Side-chain changes in a minibinder against bacterial guanylate kinase

The target was a bacterial guanylate kinase, the enzyme that phosphorylates GMP to GDP. The site was an exposed strand rich in valine and aromatic residues, flanked by helices and loops carrying many arginines and glutamates.

Target sequence: MSDRGLIMVVSAPSGTGKTTICRQVLRDFPDLAFSVSYTTRKPRPGEVDGRDYYFVSEEEFRERIEKGEFVEWVVNYGNYYGTSFKDLEEKLNQGKDVMCDVEFRGARAIKERYEEGVFIYILPPDLTELKNRLGRRGFESPEVIERRFSQAVDEIKSIFWYDYVIFNDKLERAVENLKAIYMAEKCRRSRLERKISEFLCKVSGGDKNGQNND

Starting minibinder, 64 residues: SLEEFEALLKKLGYEEYDKKYHDYGDDDRYYEYHYKNKDGYEIYAYVYLDDDGEPYKYYFVPFR

Modelled complex:
């Protein structure tokens, strides 16, 4: 049938515009799905179960934690949120490509299970811009800004296991770069081996070759 | 609550083996806990503190 889909994992520091970039890419590739999180909060008007979130009880969420189903989960003001390995695996085995928007730490967990995944890190254009964005969180002291900057730099030093880096200077170019990575990875020969085999089967062993096409 | 998740991790056989405190100001103060079970699987927990020092957000990442 179709080959296993690819997983794209996109990470970025806060304030880089990652969400906007990912949304534009998803709009242009209908066969690229976004990972759907589980949550224990109630649906808001207009939200659809299985599309926006999988809405579950706290008991069900805990059962999934016990079964080891989550890449990561968070409890935020009493509501639970989690990204499911099971959901990712089901989509990939159906031949669907999946984009995940997870923090750096969650991306590491995905890498351990999906070595063949495509890992992309999005950065601001330079360290000056990174520091400027960190200083816009409020009336913070220079000491707080320097500590946050040092933390961000330390995280960036740990991204050398990512496959790609995109510097987001201009939104449209960052979107083009993410699209280009996706299209190129879909063309990787190792991902197309079954399709190539099927192509060759029609030449050497297909019903047309042995019946009447001479 | 945090206590409920700590109990869940103990039920699943995880024991704390490391704890670190990070203070990056404002809403970026947290404890980082490392848990390991007997099979060597790990869970890292990040417990974020509000201005009163009370946990308000808990983030968990399992590793194999």

At the start, the binder's fourth strand paired with target residues Trp73 to Tyr77, its helix lay against target Arg62, Ile65 and Glu66, and its first strand reached target Arg147 and Gln151. All structures and binding effects here were predicted by computer, and none was measured in a laboratory. Each round modified the current lead, meaning the best design up to that point.

1. F60R/V61Q had a strongly negative predicted effect. In the binder's fourth strand, Phe60 had rested on target Trp73 and paired with its backbone, while Val61 lay against target Arg105. The variant could not be placed reliably, leaving its contacts unknown. Polar side chains probably suited this nonpolar packing poorly, though neither substitution was tested alone.

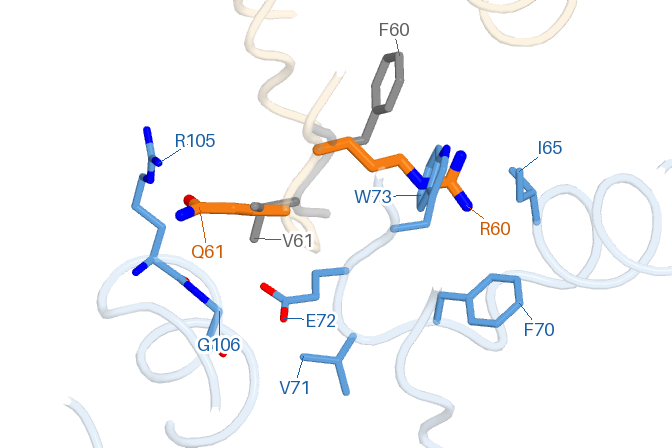
F60R/V61Q laid onto the earlier design's pose near target Trp73 and Arg105, with old side chains gray, new ones orange and target residues blue. In every panel, a dashed line is a polar contact in that particular model; the text goes by what most predictions agree on, which may be fewer bonds.

2. With L8M/F63Y, predicted affinity increased, and this became the current lead. Flexible Met8 kept leucine's contacts with target Ile65 and Glu66 and also reached Arg62. Tyr63 retained the ring's packing against target Arg108, Ala109 and Glu112, adding a hydrogen bond to the target's Arg105 backbone. Either gain may have outweighed the lost salt bridge between binder Lys11 and target Glu66.

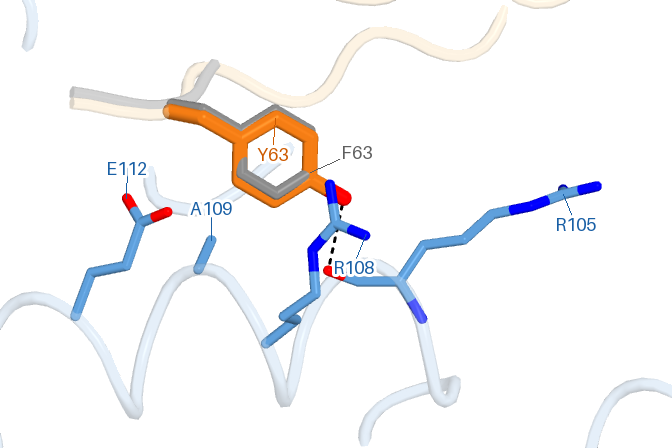
F63Y beside target Arg105, Arg108, Ala109 and Glu112.

3. I43V/Y44L/K57R came out behind in the prediction. The smaller third-strand residues gave up glancing contacts with target Trp73 and Arg108, while Arg57 lay against target Val74 and Asn76 as lysine had. Binder Lys11 regained its salt bridge, but the bridge from binder Asp27 to target Arg137 and the hydrogen bond from binder Tyr30 to target Arg105 disappeared, possibly a poor trade.

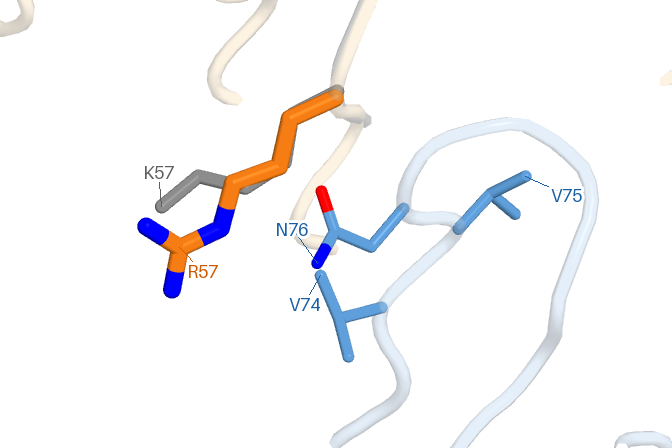
K57R with target Val74, Val75 and Asn76.

4. L12Y/K57Y was expected to be a much weaker binder. Tyr12 still touched target Glu66, and Tyr57 still touched target Val74 and Asn76, so the local contacts explained little. The rings may have shifted the fit, since binder Met8, Asp27 and Tyr30 lost contacts with target Glu66, Arg137 and Arg105, respectively.

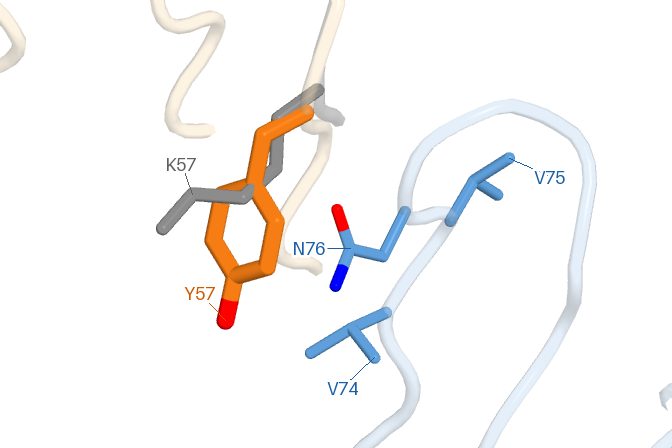
K57Y with target Val74, Val75 and Asn76.

5. Predicted affinity decreased with Y24T/K57Q. Binder Tyr24 had spanned target Arg147 and Gln151, whereas the short threonine reached only Gln151. Gln57 kept lysine's neighbors without its charge. Binder Asp28 gained a salt bridge to target Arg148, but binder Tyr30 lost its hydrogen bond and binder Pro62 came off target Trp73. Reduced packing was a plausible cause.

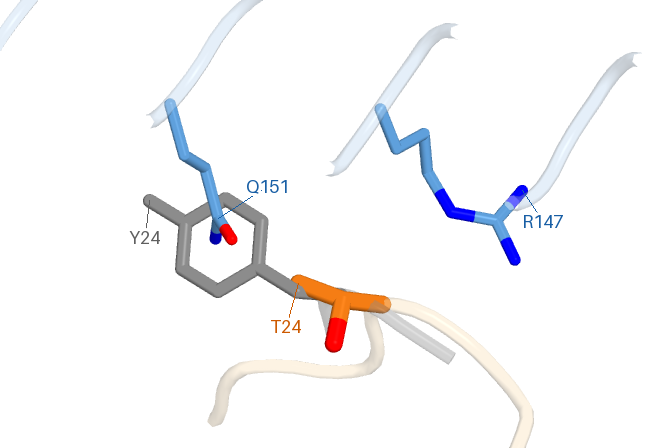
Y24T near target Arg147 and Gln151.

6. Y30R/Y56P/R64Y fell far behind in the prediction. No dependable binding arrangement emerged. Previously, binder Tyr30 had hydrogen-bonded to target Arg105, and the backbones of binder Tyr56 and Arg64 to target Tyr77 and Glu112. Proline lacks an amide hydrogen and may have distorted the pairing strand, while Arg30 may have repelled target Arg105.

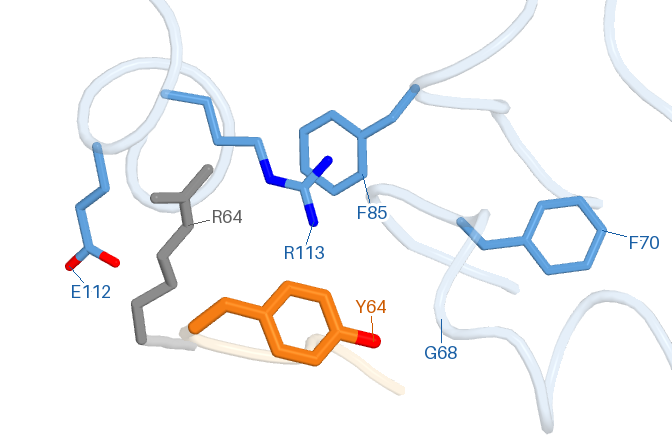
R64Y with target Gly68, Glu112 and Arg113.

7. The predicted effect of E16L/P62L was positive, and both substitutions were carried forward. Binder position 16 had no consistent target contact before or after. Pro62 had rested on target Val71 and Trp73, whereas Leu62 touched target Gly68 and paired with the Val71 backbone. Restoring an amide hydrogen plausibly extended the strand pairing. Binder Tyr59 also gained a hydrogen bond to the backbone of target Gly106, while binder Arg64 lost its bond to target Glu112.

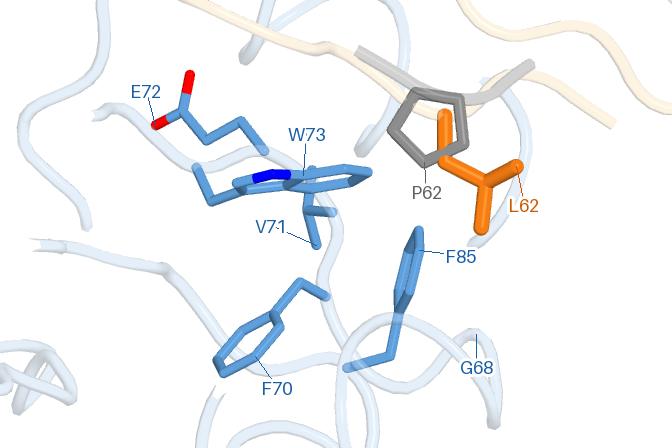
P62L among target Gly68, Val71 and Trp73.

8. S1M/L9F/D26E came out ahead in the prediction and became the current lead. Ser1 and Leu9 had made no lasting target contact, but Met1 reached target Val75 and Phe9 met target Trp73. The longer Glu26 settled against target Val144, which aspartate had only grazed. Covering more nonpolar surface probably helped, although the contributions could not be separated.

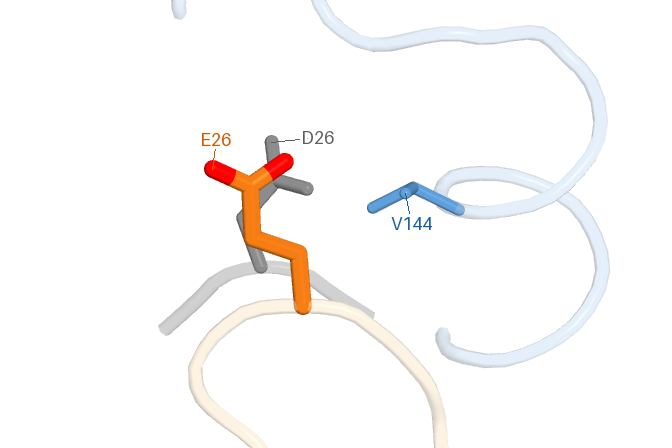
D26E next to target Val144.

9. For Y24W/Y58W/F60W, predicted affinity decreased. The tryptophans kept their predecessors' contacts with target Gln151, Val75 and Trp73, respectively, and Trp60 also reached Val75. However, binder Phe5 came off that valine, and binder Val61 left target Arg105. The larger rings may have displaced neighbors that were already well seated.

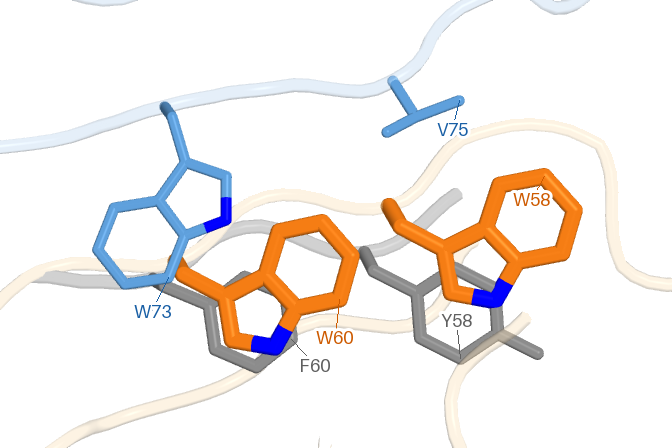
Y58W/F60W with target Trp73 and Val75.

10. A large drop in predicted affinity followed G13D/Y24D/F60Y. Asp24 lost the ring's contact with target Gln151, while Tyr60 preserved both packing and backbone pairing with target Trp73. Binder position 13 remained without a regular target contact. Lost packing, a strained loop after replacing glycine, or a poorly accommodated hydroxyl could each have contributed.

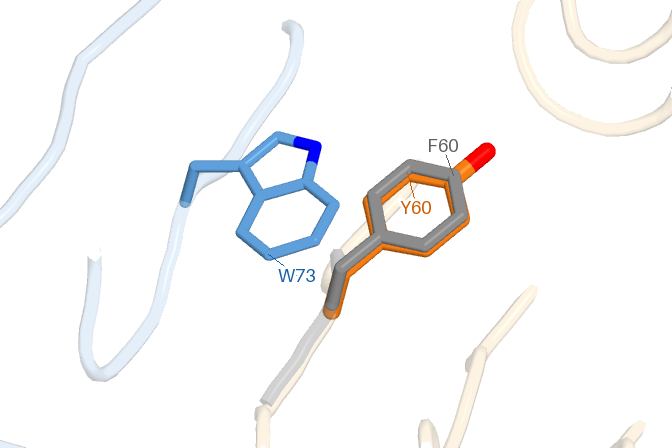
F60Y beside target Trp73.

11. D23S/L62V/R64M left predicted affinity essentially unchanged, and the current lead stayed. Ser23 lost a faint contact with target Arg147. Val62 kept the backbone pairing with target Val71 and leaned on target Trp73 instead of Gly68. Met64 removed a positive charge near target Arg113 and hydrogen-bonded through its backbone to target Glu112. Binder Tyr30 and Val61 both lost target Arg105, perhaps offsetting the gains.

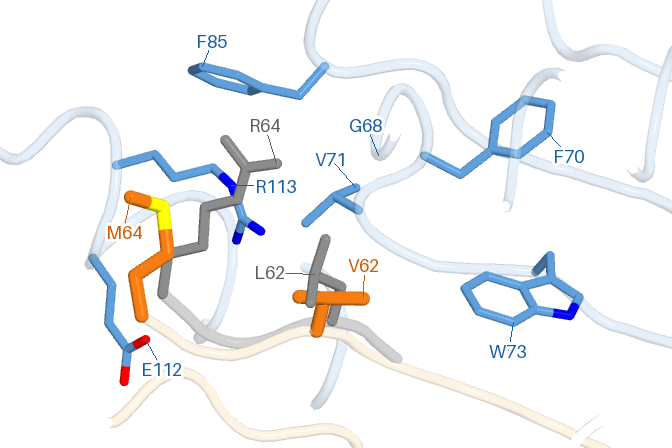
L62V/R64M near target Val71, Trp73, Glu112 and Arg113.

12. E4Y/Y58F/R64Y was expected to be a weaker binder. Tyr4 replaced a salt bridge to target Arg62 with simple packing, and Phe58 met target Val75 as tyrosine had. Tyr64 exchanged a hydrogen bond to target Gly68 for packing and a hydrogen bond with target Arg113. The missing charge pair was one plausible cost.

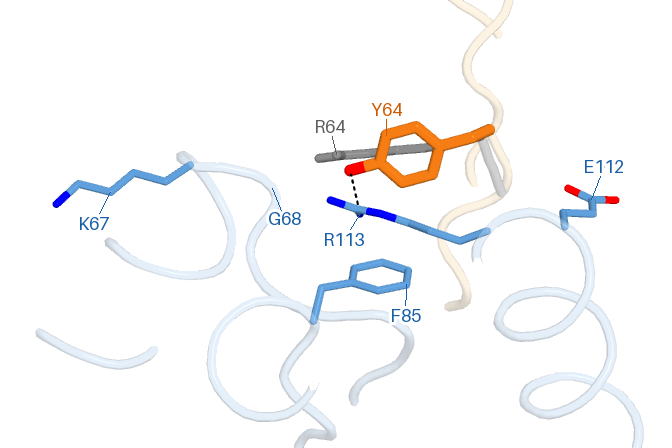
R64Y with target Lys67, Gly68, Glu112 and Arg113.

13. The predicted effect of E6Y/K57A/L62F was strongly negative. Ala57 only brushed target Val75 and Asn76, where lysine's long chain had covered target Val74 and Asn76. Phe62 stayed paired with target Val71 but lost Gly68, and binder position 6 had no stable target contact either way. Poorer packing along the fourth strand seemed the likeliest explanation.

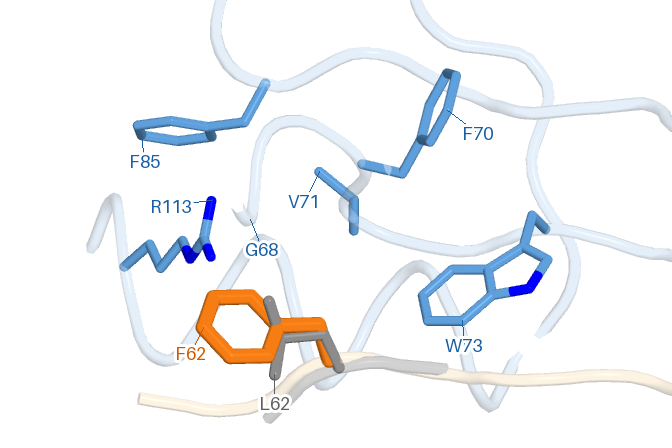
L62F among target Gly68, Val71 and Trp73.

14. D28K/Y58I/R64K raised predicted affinity and became the current lead. Lys28 gave up a hydrogen bond to target Gln151 and only skimmed target Ser14 and Arg148. Ile58 kept the backbone pairing with target Val75 but lost the packing. Lys64 bonded through its backbone to target Glu112, replacing arginine's bond to target Gly68 and its close approach to Arg113. Reduced repulsion may have helped, as may new contacts from binder Tyr24 and Glu26 to target Arg147 and Arg148.

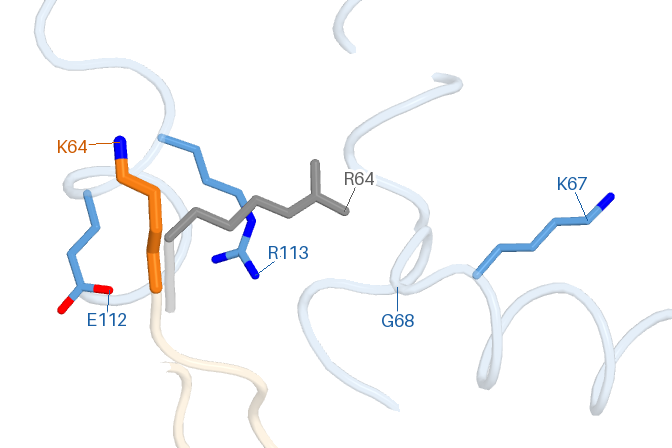
R64K near target Gly68, Glu112 and Arg113.

15. M8W/Y46Q came out far behind in the prediction. Trp8 kept methionine's contacts and added a hydrogen bond to target Glu66. Gln46 hardly reached target Arg105, against which tyrosine had rested. Binder Tyr44 engaged that arginine instead, but binder Tyr48 lost its hydrogen bond to it, and binder Asp27 lost target Arg137. Disturbed aromatic packing around Arg105, or tryptophan's bulk, may have been responsible.

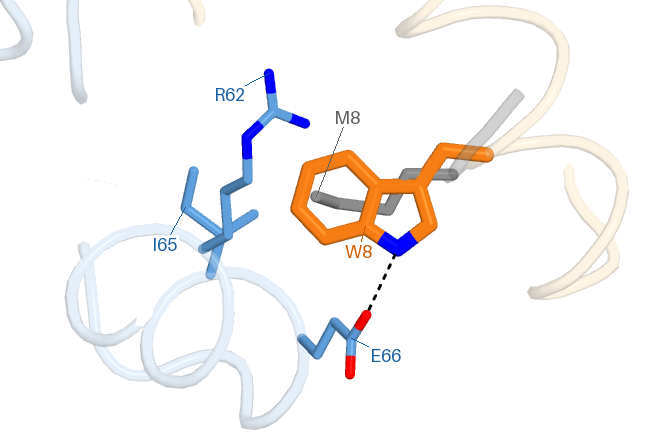
M8W beside target Arg62, Ile65 and Glu66.

The best design came from round 14 and was expected to be a much stronger binder than the start. It carried S1M/L8M/L9F/E16L/D26E/D28K/Y58I/P62L/F63Y/R64K.

Final sequence: MLEEFEAMFKKLGYELYDKKYHDYGEDKRYYEYHYKNKDGYEIYAYVYLDDDGEPYKIYFVLYK

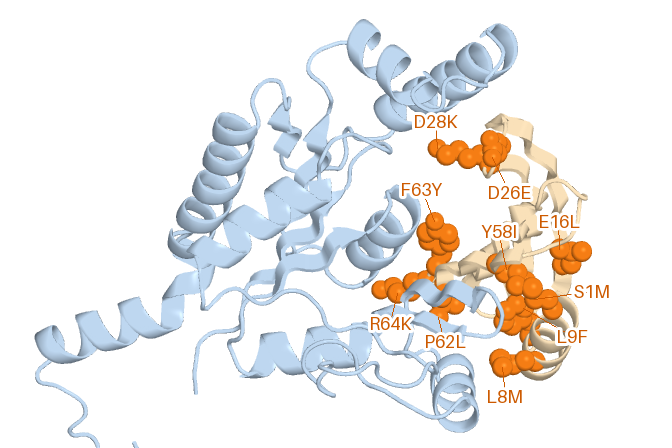
The final complex, with the target pale blue, the binder pale orange and side chains that differ from the start as orange spheres.

Because substitutions always came in groups, preferences at single positions remained inferences. The predictions favored a binder strand whose positions 58, 60 and 62 paired with the backbone of target Val75, Trp73 and Val71. Isoleucine suited 58, phenylalanine 60, and leucine or valine 62, with lysine at 57 covering target Val74 and Asn76. Hydrophobic binder residues Met1, Phe5 and Phe9 shielded the target strand, while binder Met8 and Glu4 met the adjacent target helix.

Around the target's arginines, the predictions favored rings and acids: binder tyrosines 46, 48, 59 and 63, with Val61, around target Arg105, binder Tyr24 against target Arg147 and Gln151, and acidic binder residues 26 and 27 facing target Arg137 and Arg148. At binder position 64, lysine or methionine was accommodated, while tyrosine appeared only in variants that fell behind. The predictions also argued against proline at 56, polar replacements at 60 and 61, replacing Tyr24, Tyr46 or Lys57, and bulkier rings at 8, 60 or 62, even where these kept or added contacts.